The target is the ArnR1-like winged helix-turn-helix domain-containing protein from Nitrosotenuis.

Target sequence: MKIENKRQKSRTAARRIDTEVVKRIITILHDDGNEKKTKISLKAHLSYDKCLSYLEWLELMGLIRKENDDQDSELINLTEKGNELYLKYSEDRNSITIEDS

Starting minibinder sequence: SEEEDILNDMQGILVDLKEVVEDNEEAKNFITELAILVLPLMEGPSEETLEEFEEAVEKLEEEMEDEDDSEKKERFERHMKKLKRLFRKLQ

Here is the predicted structure of the unmutated complex.
């Protein structure tokens, strides 16, 4: 009953948000595009469970979306709002990074 | 710090609100805007961001005024009351 809710919250979405973790994840997704959960975890230097809890939080907030590619792989992508967050966090770096092409 | 704890509690409420308004795309968009504003506040409050947050709260409440489900509306109002209480502590 109430014990079940504790387990669901730890699995479904991060409850305590470290903004540096969020920045790393949205930067990876912005820079690299569609990525698998395992690659995001590796690039962000997070345990897989911690990465999943942040991705669930991001998805619940509408900042990322899960998509399947042609190979039936689940890929994580930024939404339009996720890109807004990226720009808001890293306006100087985002401008330089995005415009370097 | 006490401000970081307040802002994290606010993020938890925003998660809960997303569940309450799950069927209302416009309300979900306003909650996303709130979440985007809370994250920069965790790095340092600014009066401009605080004002933007308050405006987004008002728009979310306006969107939910038309909600017909009284239980959903009561859950929404309870979470908004907690959110506003926490927000006042930042001011």
């Amino acid at each position: 009953m109430k014990i079940e809710n504790k387990r669901q919250k730890s699995r479904t979405a991060a409850r305590r948000i470290d903004t540096e973790v969020v920045k790393r994840i949205i930067t990876i997704l912005h820079d690299d595009g569609n990525e698998k959960k395992t690659k995001i975890s590796l690039k962000a230097h997070l345990s897989y469970d911690k990465c999943l809890s942040y991705l669930e939080w991001l998805e619940l907030m509408g900042l990322i979306r899960k998509e399947n590619d042609d190979q039936d792989s689940e890929l994580i992508n930024l939404t339009e709002k996720g890109n807004e967050l990226y720009l808001k966090y890293s306006e100087d770096r985002n401008s330089i990074t995005i415009e370097d092409s | 710090s006490e401000e970081e704890d307040i802002l994290n509690d606010m993020q938890g409420i925003l998660v809960d609100l997303k569940e309450v308004v799950e069927d209302n795309e416009e309300a979900k968009n306003f909650i996303t805007e709130l979440a985007i504003l809370v994250l920069p506040l965790m790095e340092g409050p600014s009066e401009e961001t605080l004002e933007e947050f308050e405006e987004a709260v008002e728009k979310l409440e306006e969107e939910m005024e038309d909600e017909d489900d009284s239980e959903k509306k009561e859950r929404f109002e309870r979470h908004m009351k907690k959110l506003k209480r926490l927000f006042r502590k930042l001011q």

All structures and outcomes here are computed predictions, and none has been tested in the laboratory.

What does p.Asn8Gln, in the binder's first helix, do?

Prediction: The mutation is expected to help, and this variant becomes the working design. Asn8 rests against target Arg16 and hydrogen bonds to the backbone of target Ile17. Glutamine keeps both interactions and also packs against Ile17, probably because its extra methylene gives it more reach.

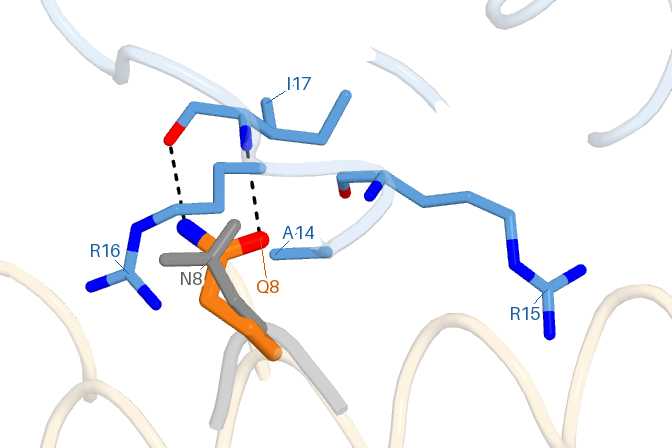
Binder p.Asn8Gln is shown with the old side chain in gray, the new one in orange and target residues, including Arg16 and Ile17, in blue. These views use one predicted model apiece and draw its polar contacts as dashes; the text counts only contacts that most of the models share.

How does p.Gln8Asp fare at the same position?

Prediction: A large loss, so Gln8 stays. The contacts with target Arg16 and Ile17 give way to a complex that cannot be modelled with confidence. An acid might seem suited to a neighboring arginine, but aspartate is shorter and lacks the amide's hydrogen bond donor, which the Ile17 backbone may need.

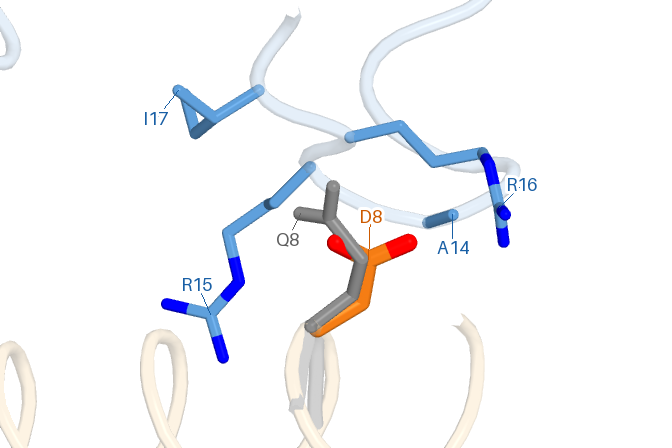
The p.Gln8Asp variant is laid onto the earlier design's pose, beside target Arg16 and Ile17.

What follows from p.Glu52Leu in the binder's third helix?

Prediction: Affinity decreases in the model, and Glu52 is retained. Glutamate only grazes target Lys88, while leucine makes no lasting contact. Losing a negative charge near that lysine may be the cost, even though binder Lys18 gains a hydrogen bond to the backbone of target Leu60.

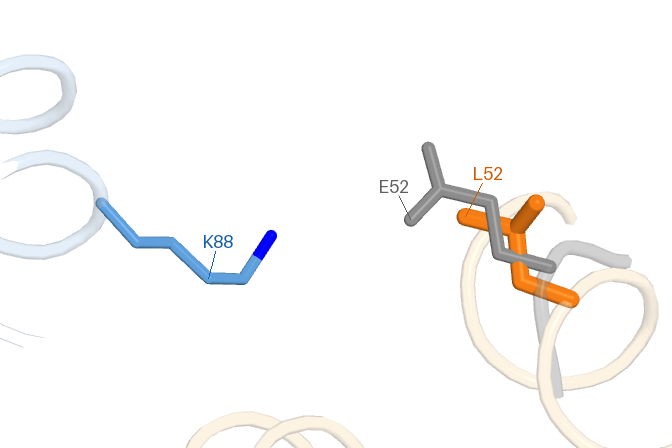
Binder p.Glu52Leu is shown with target Lys88.

What happens with p.Thr32Asp in the binder's second helix?

Prediction: This is expected to hurt badly and is not kept. Thr32 hydrogen bonds to the backbone of target Met61 and lies against target Lys81. With aspartate, no reliable binding arrangement emerges. A carboxylate probably cannot replace the hydroxyl as a donor, and it is costly to shield from water.

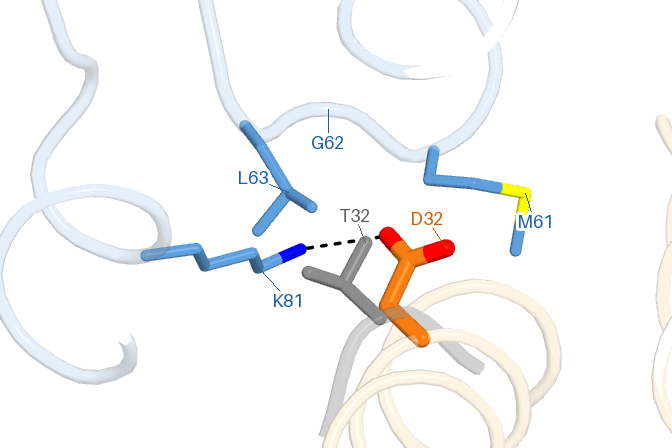
Binder p.Thr32Asp appears with target Met61, Gly62, Leu63 and Lys81.

How does the first helix respond to p.Val15Glu?

Prediction: Modelled affinity increases, and Glu15 joins the working design. Valine touches only target Met61. Glutamate keeps that contact, extends along target Trp57 and Leu60, hydrogen bonds to Trp57 and forms a salt bridge with target Arg11. Its carbon stem appears to suit the nonpolar patch while its tip finds polar partners. Elsewhere, binder Thr32, Pro40 and Glu43 gain packing with target Gly62, Leu85 and Lys23, respectively.

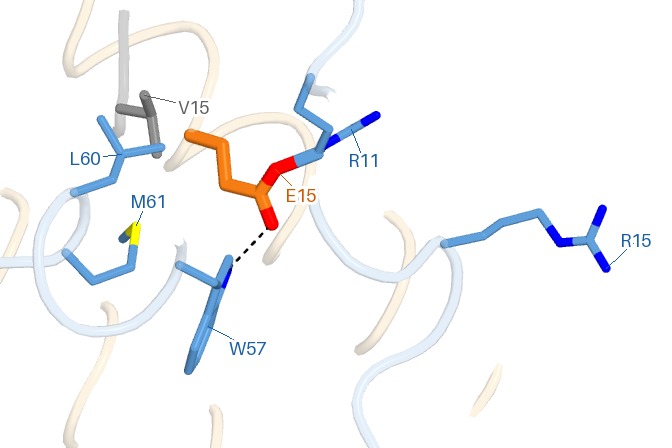
Binder p.Val15Glu is drawn with target Arg11, Trp57, Leu60 and Met61.

What about p.Asp16Asn, one residue along the binder?

Prediction: Essentially no change, and Asp16 stays. Aspartate brushes target Arg11, whereas asparagine has no stable partner, suggesting that this charge matters little. The packing of binder Thr32 with target Gly62 and of binder Glu43 with target Lys23 also disappears without evident cost.

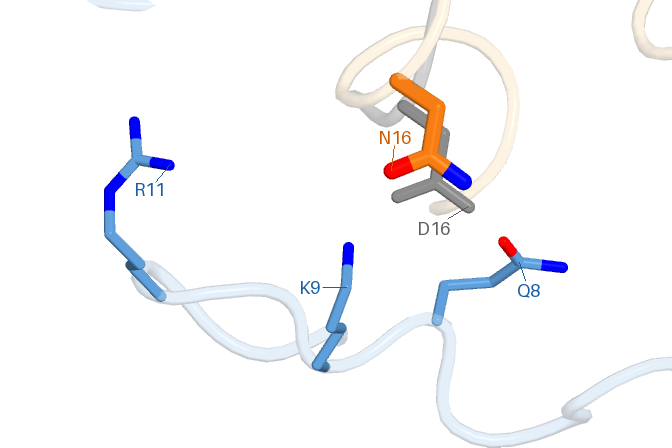
Binder p.Asp16Asn is shown with target Gln8, Lys9 and Arg11.

What is the effect of p.Gln8Glu in the binder's first helix?

Prediction: Computed affinity decreases sharply, so Gln8 remains. Glutamine holds target Arg16 and Ile17, but the glutamate variant cannot be placed reliably. The two side chains are nearly the same size, so length is an unlikely explanation. Both acids fare poorly here and both amides bond to the Ile17 backbone, which points to a need for a neutral donor.

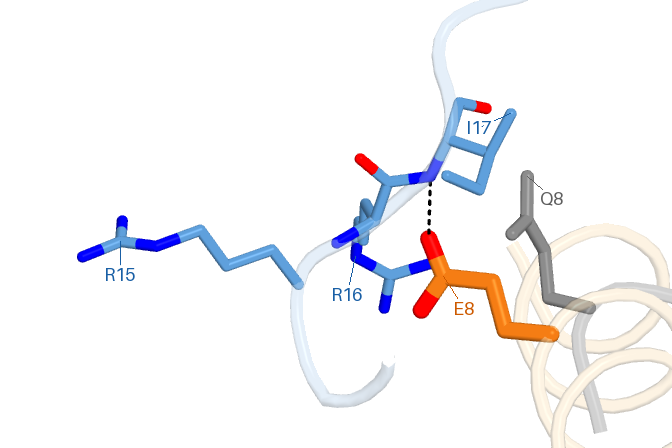
Binder p.Gln8Glu appears with target Arg15, Arg16 and Ile17.

How does p.Leu14Trp, also in the first helix, turn out?

Prediction: A large loss, and the working design keeps Leu14. Leucine only skims target Met61, yet tryptophan leaves the binding mode uncertain. So light a contact does not explain the result, although the bulky ring might disturb the binder's own packing or crowd the interface.

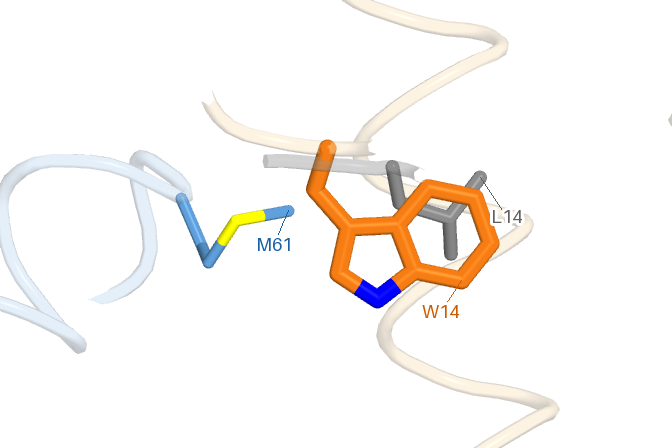
Binder p.Leu14Trp is drawn with target Met61.

What does p.Arg78Lys do in the binder's fourth helix?

Prediction: The mutation is expected to be neutral and is not adopted. Neither side chain engages the target consistently, and the positive charge is preserved. Binder Pro40 loses packing with target Leu85 and Lys88, as does binder Glu43 with target Lys23, with little apparent consequence.

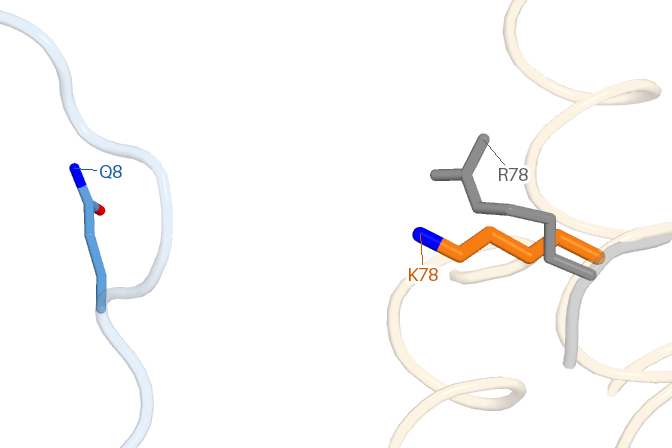
Binder p.Arg78Lys is shown with target Gln8.

What comes of p.Leu39Ile in the second helix?

Prediction: It is expected to hurt, so Leu39 stays. Leucine nestles against target Trp57 and Leu85. Isoleucine touches both and adds target Tyr89, while binder Glu43 loses its packing with target Lys23. Branching closer to the backbone may fit this hydrophobic site less well, despite the added contact.

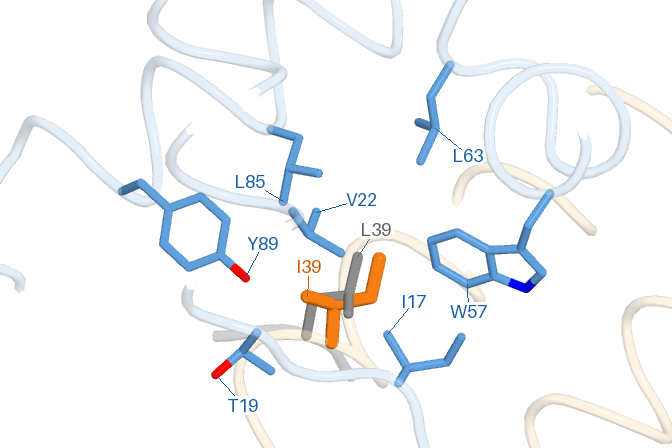
Binder p.Leu39Ile appears among target residues including Trp57, Leu85 and Tyr89.

How does p.Leu37Met, in the same helix, compare?

Prediction: Modelled affinity holds about level, and Leu37 is retained. Leucine leans on target Lys88, while the more flexible methionine finds no persistent contact. That interaction therefore seems to contribute little.

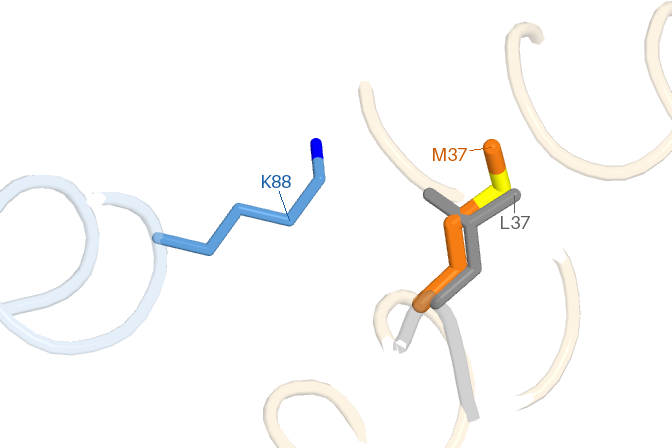
Binder p.Leu37Met is drawn with target Lys88.

What happens when the second helix carries p.Thr32Tyr?

Prediction: A large loss, leaving Thr32 in place. Threonine bonds to the backbone of target Met61 and fits against target Gly62 and Lys81, whereas the tyrosine variant has no dependable docked structure. Tyrosine also has a hydroxyl, but carries it at the end of a large ring. Together with the aspartate result, this suggests a site for a small, neutral donor.

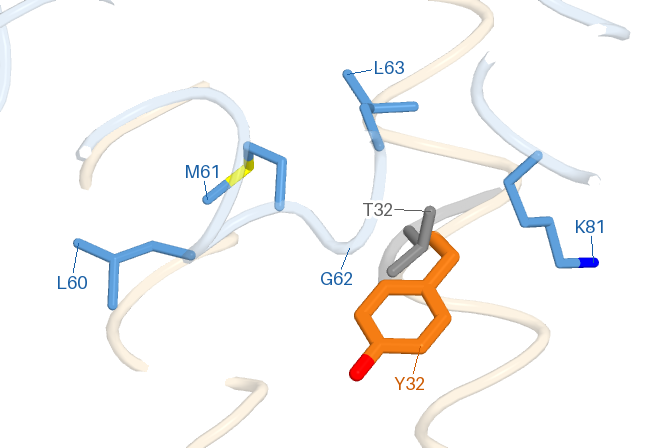
Binder p.Thr32Tyr is shown with target residues including Met61, Gly62 and Lys81.

What does p.Gln11Leu do in the first helix?

Prediction: A gain, and Leu11 enters the working design. Glutamine makes only glancing contact with target Trp57 and Met61. Leucine settles against target Ile17 and Trp57, and probably covers these nonpolar side chains better than an amide can. The gain comes despite the loss of a hydrogen bond between binder Glu43 and target Thr19.

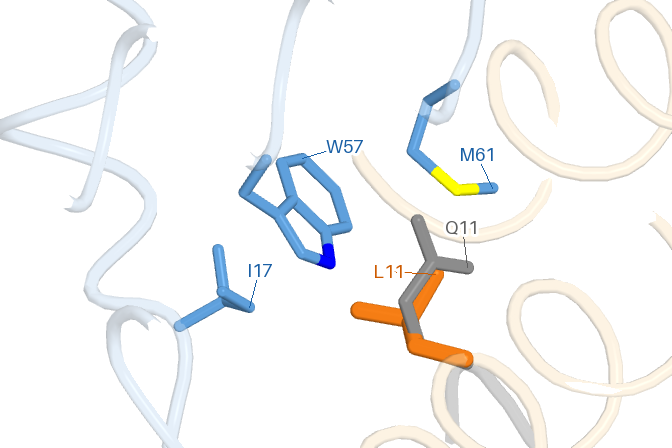
Binder p.Gln11Leu appears with target Ile17, Trp57 and Met61.

How does p.Leu39Phe fare in the second helix?

Prediction: Computed affinity decreases, and Leu39 is kept. Phenylalanine preserves leucine's contacts with target Trp57 and Leu85 and also reaches target Thr19 and Val22. However, binder Thr32, Pro40 and Glu43 lose packing with target Gly62, Leu85 and Tyr89, respectively. The larger ring may make room for itself at the expense of the surrounding fit.

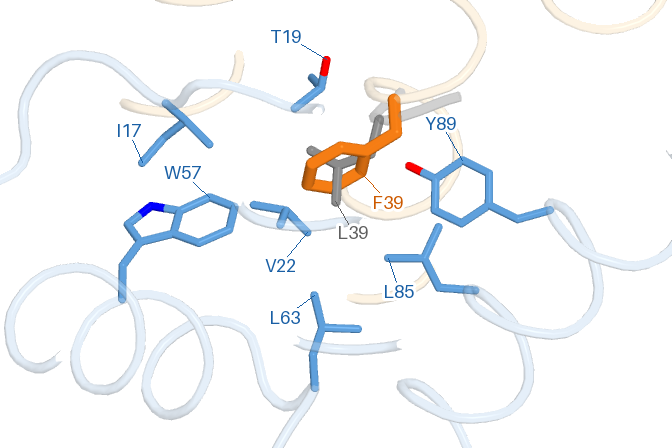
Binder p.Leu39Phe is drawn with target residues including Thr19, Val22, Trp57 and Leu85.

What follows from p.Glu33Thr, also in the second helix?

Prediction: Neither a clear gain nor a clear loss, so Glu33 stays. Glutamate lies along target Lys81 and forms a salt bridge with it. Threonine hydrogen bonds to the same lysine, which may be an adequate substitute.

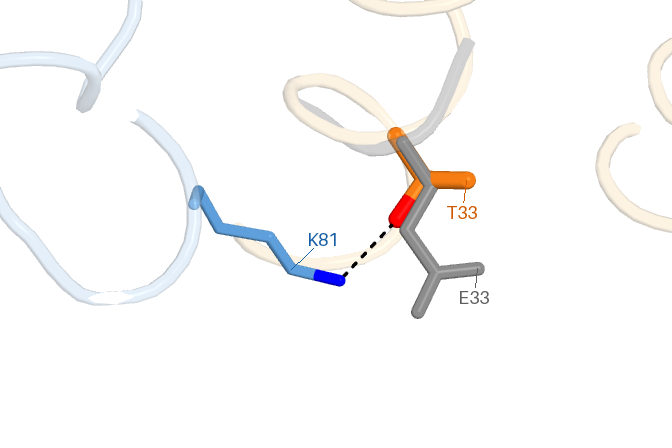
Binder p.Glu33Thr is shown with target Lys81.

What is the effect of p.Lys18Met in the first helix?

Prediction: Little difference is expected, and Lys18 remains. Lysine contacts target Leu60 and Met61 and hydrogen bonds to the Met61 backbone. Methionine keeps only the packing with Met61, suggesting that lysine's charged tip is dispensable here.

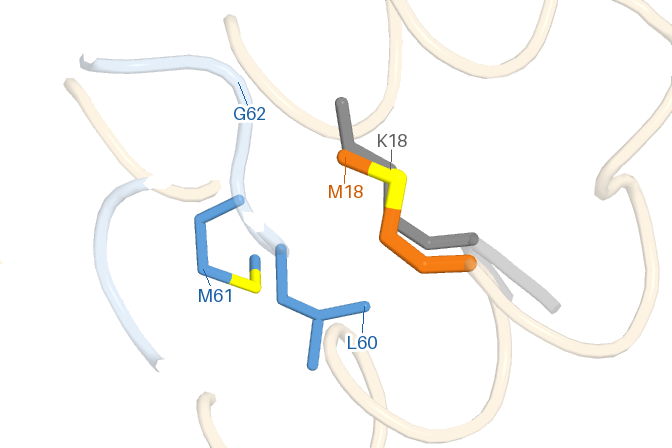
Binder p.Lys18Met appears with target Leu60, Met61 and Gly62.

How does p.Asn29Ser, in the second helix, turn out?

Prediction: Modelled affinity is about unchanged, and the mutation is not carried forward. Both small polar side chains only just reach target Lys81. Binder Glu33 stops packing against that lysine, with no evident penalty.

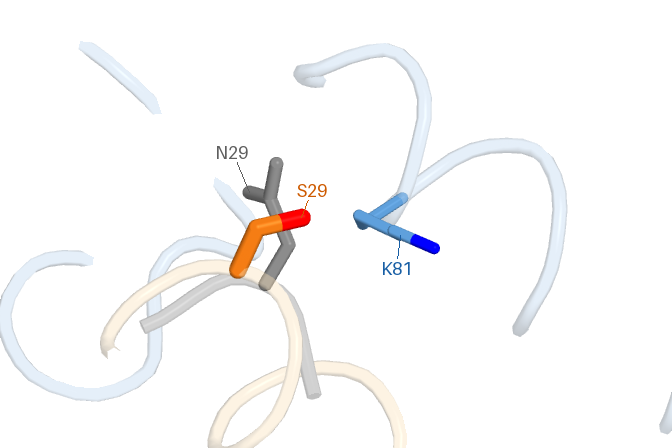
Binder p.Asn29Ser is drawn with target Lys81.

The best design overall combines p.Asn8Gln, p.Val15Glu and p.Gln11Leu. It shows a large predicted gain over the start, and its interface is modelled with confidence.

Final sequence: SEEEDILQDMLGILEDLKEVVEDNEEAKNFITELAILVLPLMEGPSEETLEEFEEAVEKLEEEMEDEDDSEKKERFERHMKKLKRLFRKLQ

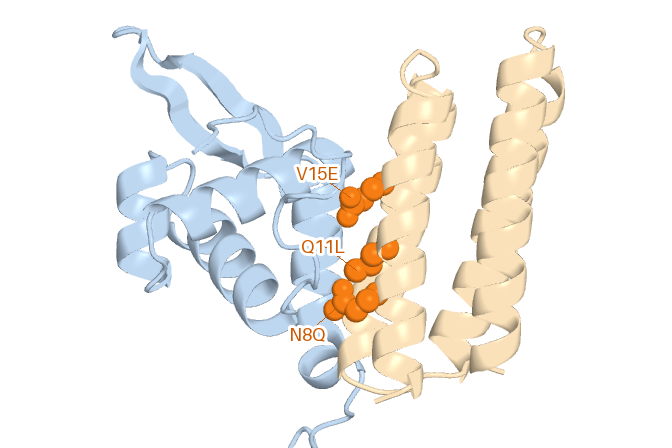
The whole final complex is shown with the target in pale blue, the binder in pale orange and the side chains that differ from the start as orange spheres.

On the binder's first helix, the predictions favor a neutral amide at position 8, preferably glutamine, to bond with the backbone of target Ile17. They also favor leucine at 11 against target Ile17 and Trp57, and glutamate at 15 against target Trp57 and Leu60. In the final model, Glu15 keeps its hydrogen bond to Trp57, but its salt bridge with target Arg11 is no longer seen.

On the second helix, they favor a small hydroxyl-bearing threonine at 32 for the backbone of target Met61, and leucine at 39 for target Trp57 and Leu85. Binder Ile36, which is never varied, covers target Leu63, Lys81, Leu85 and Lys88. Acidic residues surround these contacts: binder Glu4 and Asp5 pair with target Arg16, binder Glu43 with target Lys23, and binder Glu52 with target Lys88. Of these acids only Glu52 is tested, and it is preferred to leucine.

Binder positions 16, 18, 29, 33, 37 and 78 each tolerate the one substitution tried. The predictions argue against acids at 8 or 32, even with positive target residues nearby, and against large aromatic rings at 14 or 32. They also disfavor isoleucine and phenylalanine at 39, where touching more target residues comes with lower predicted affinity.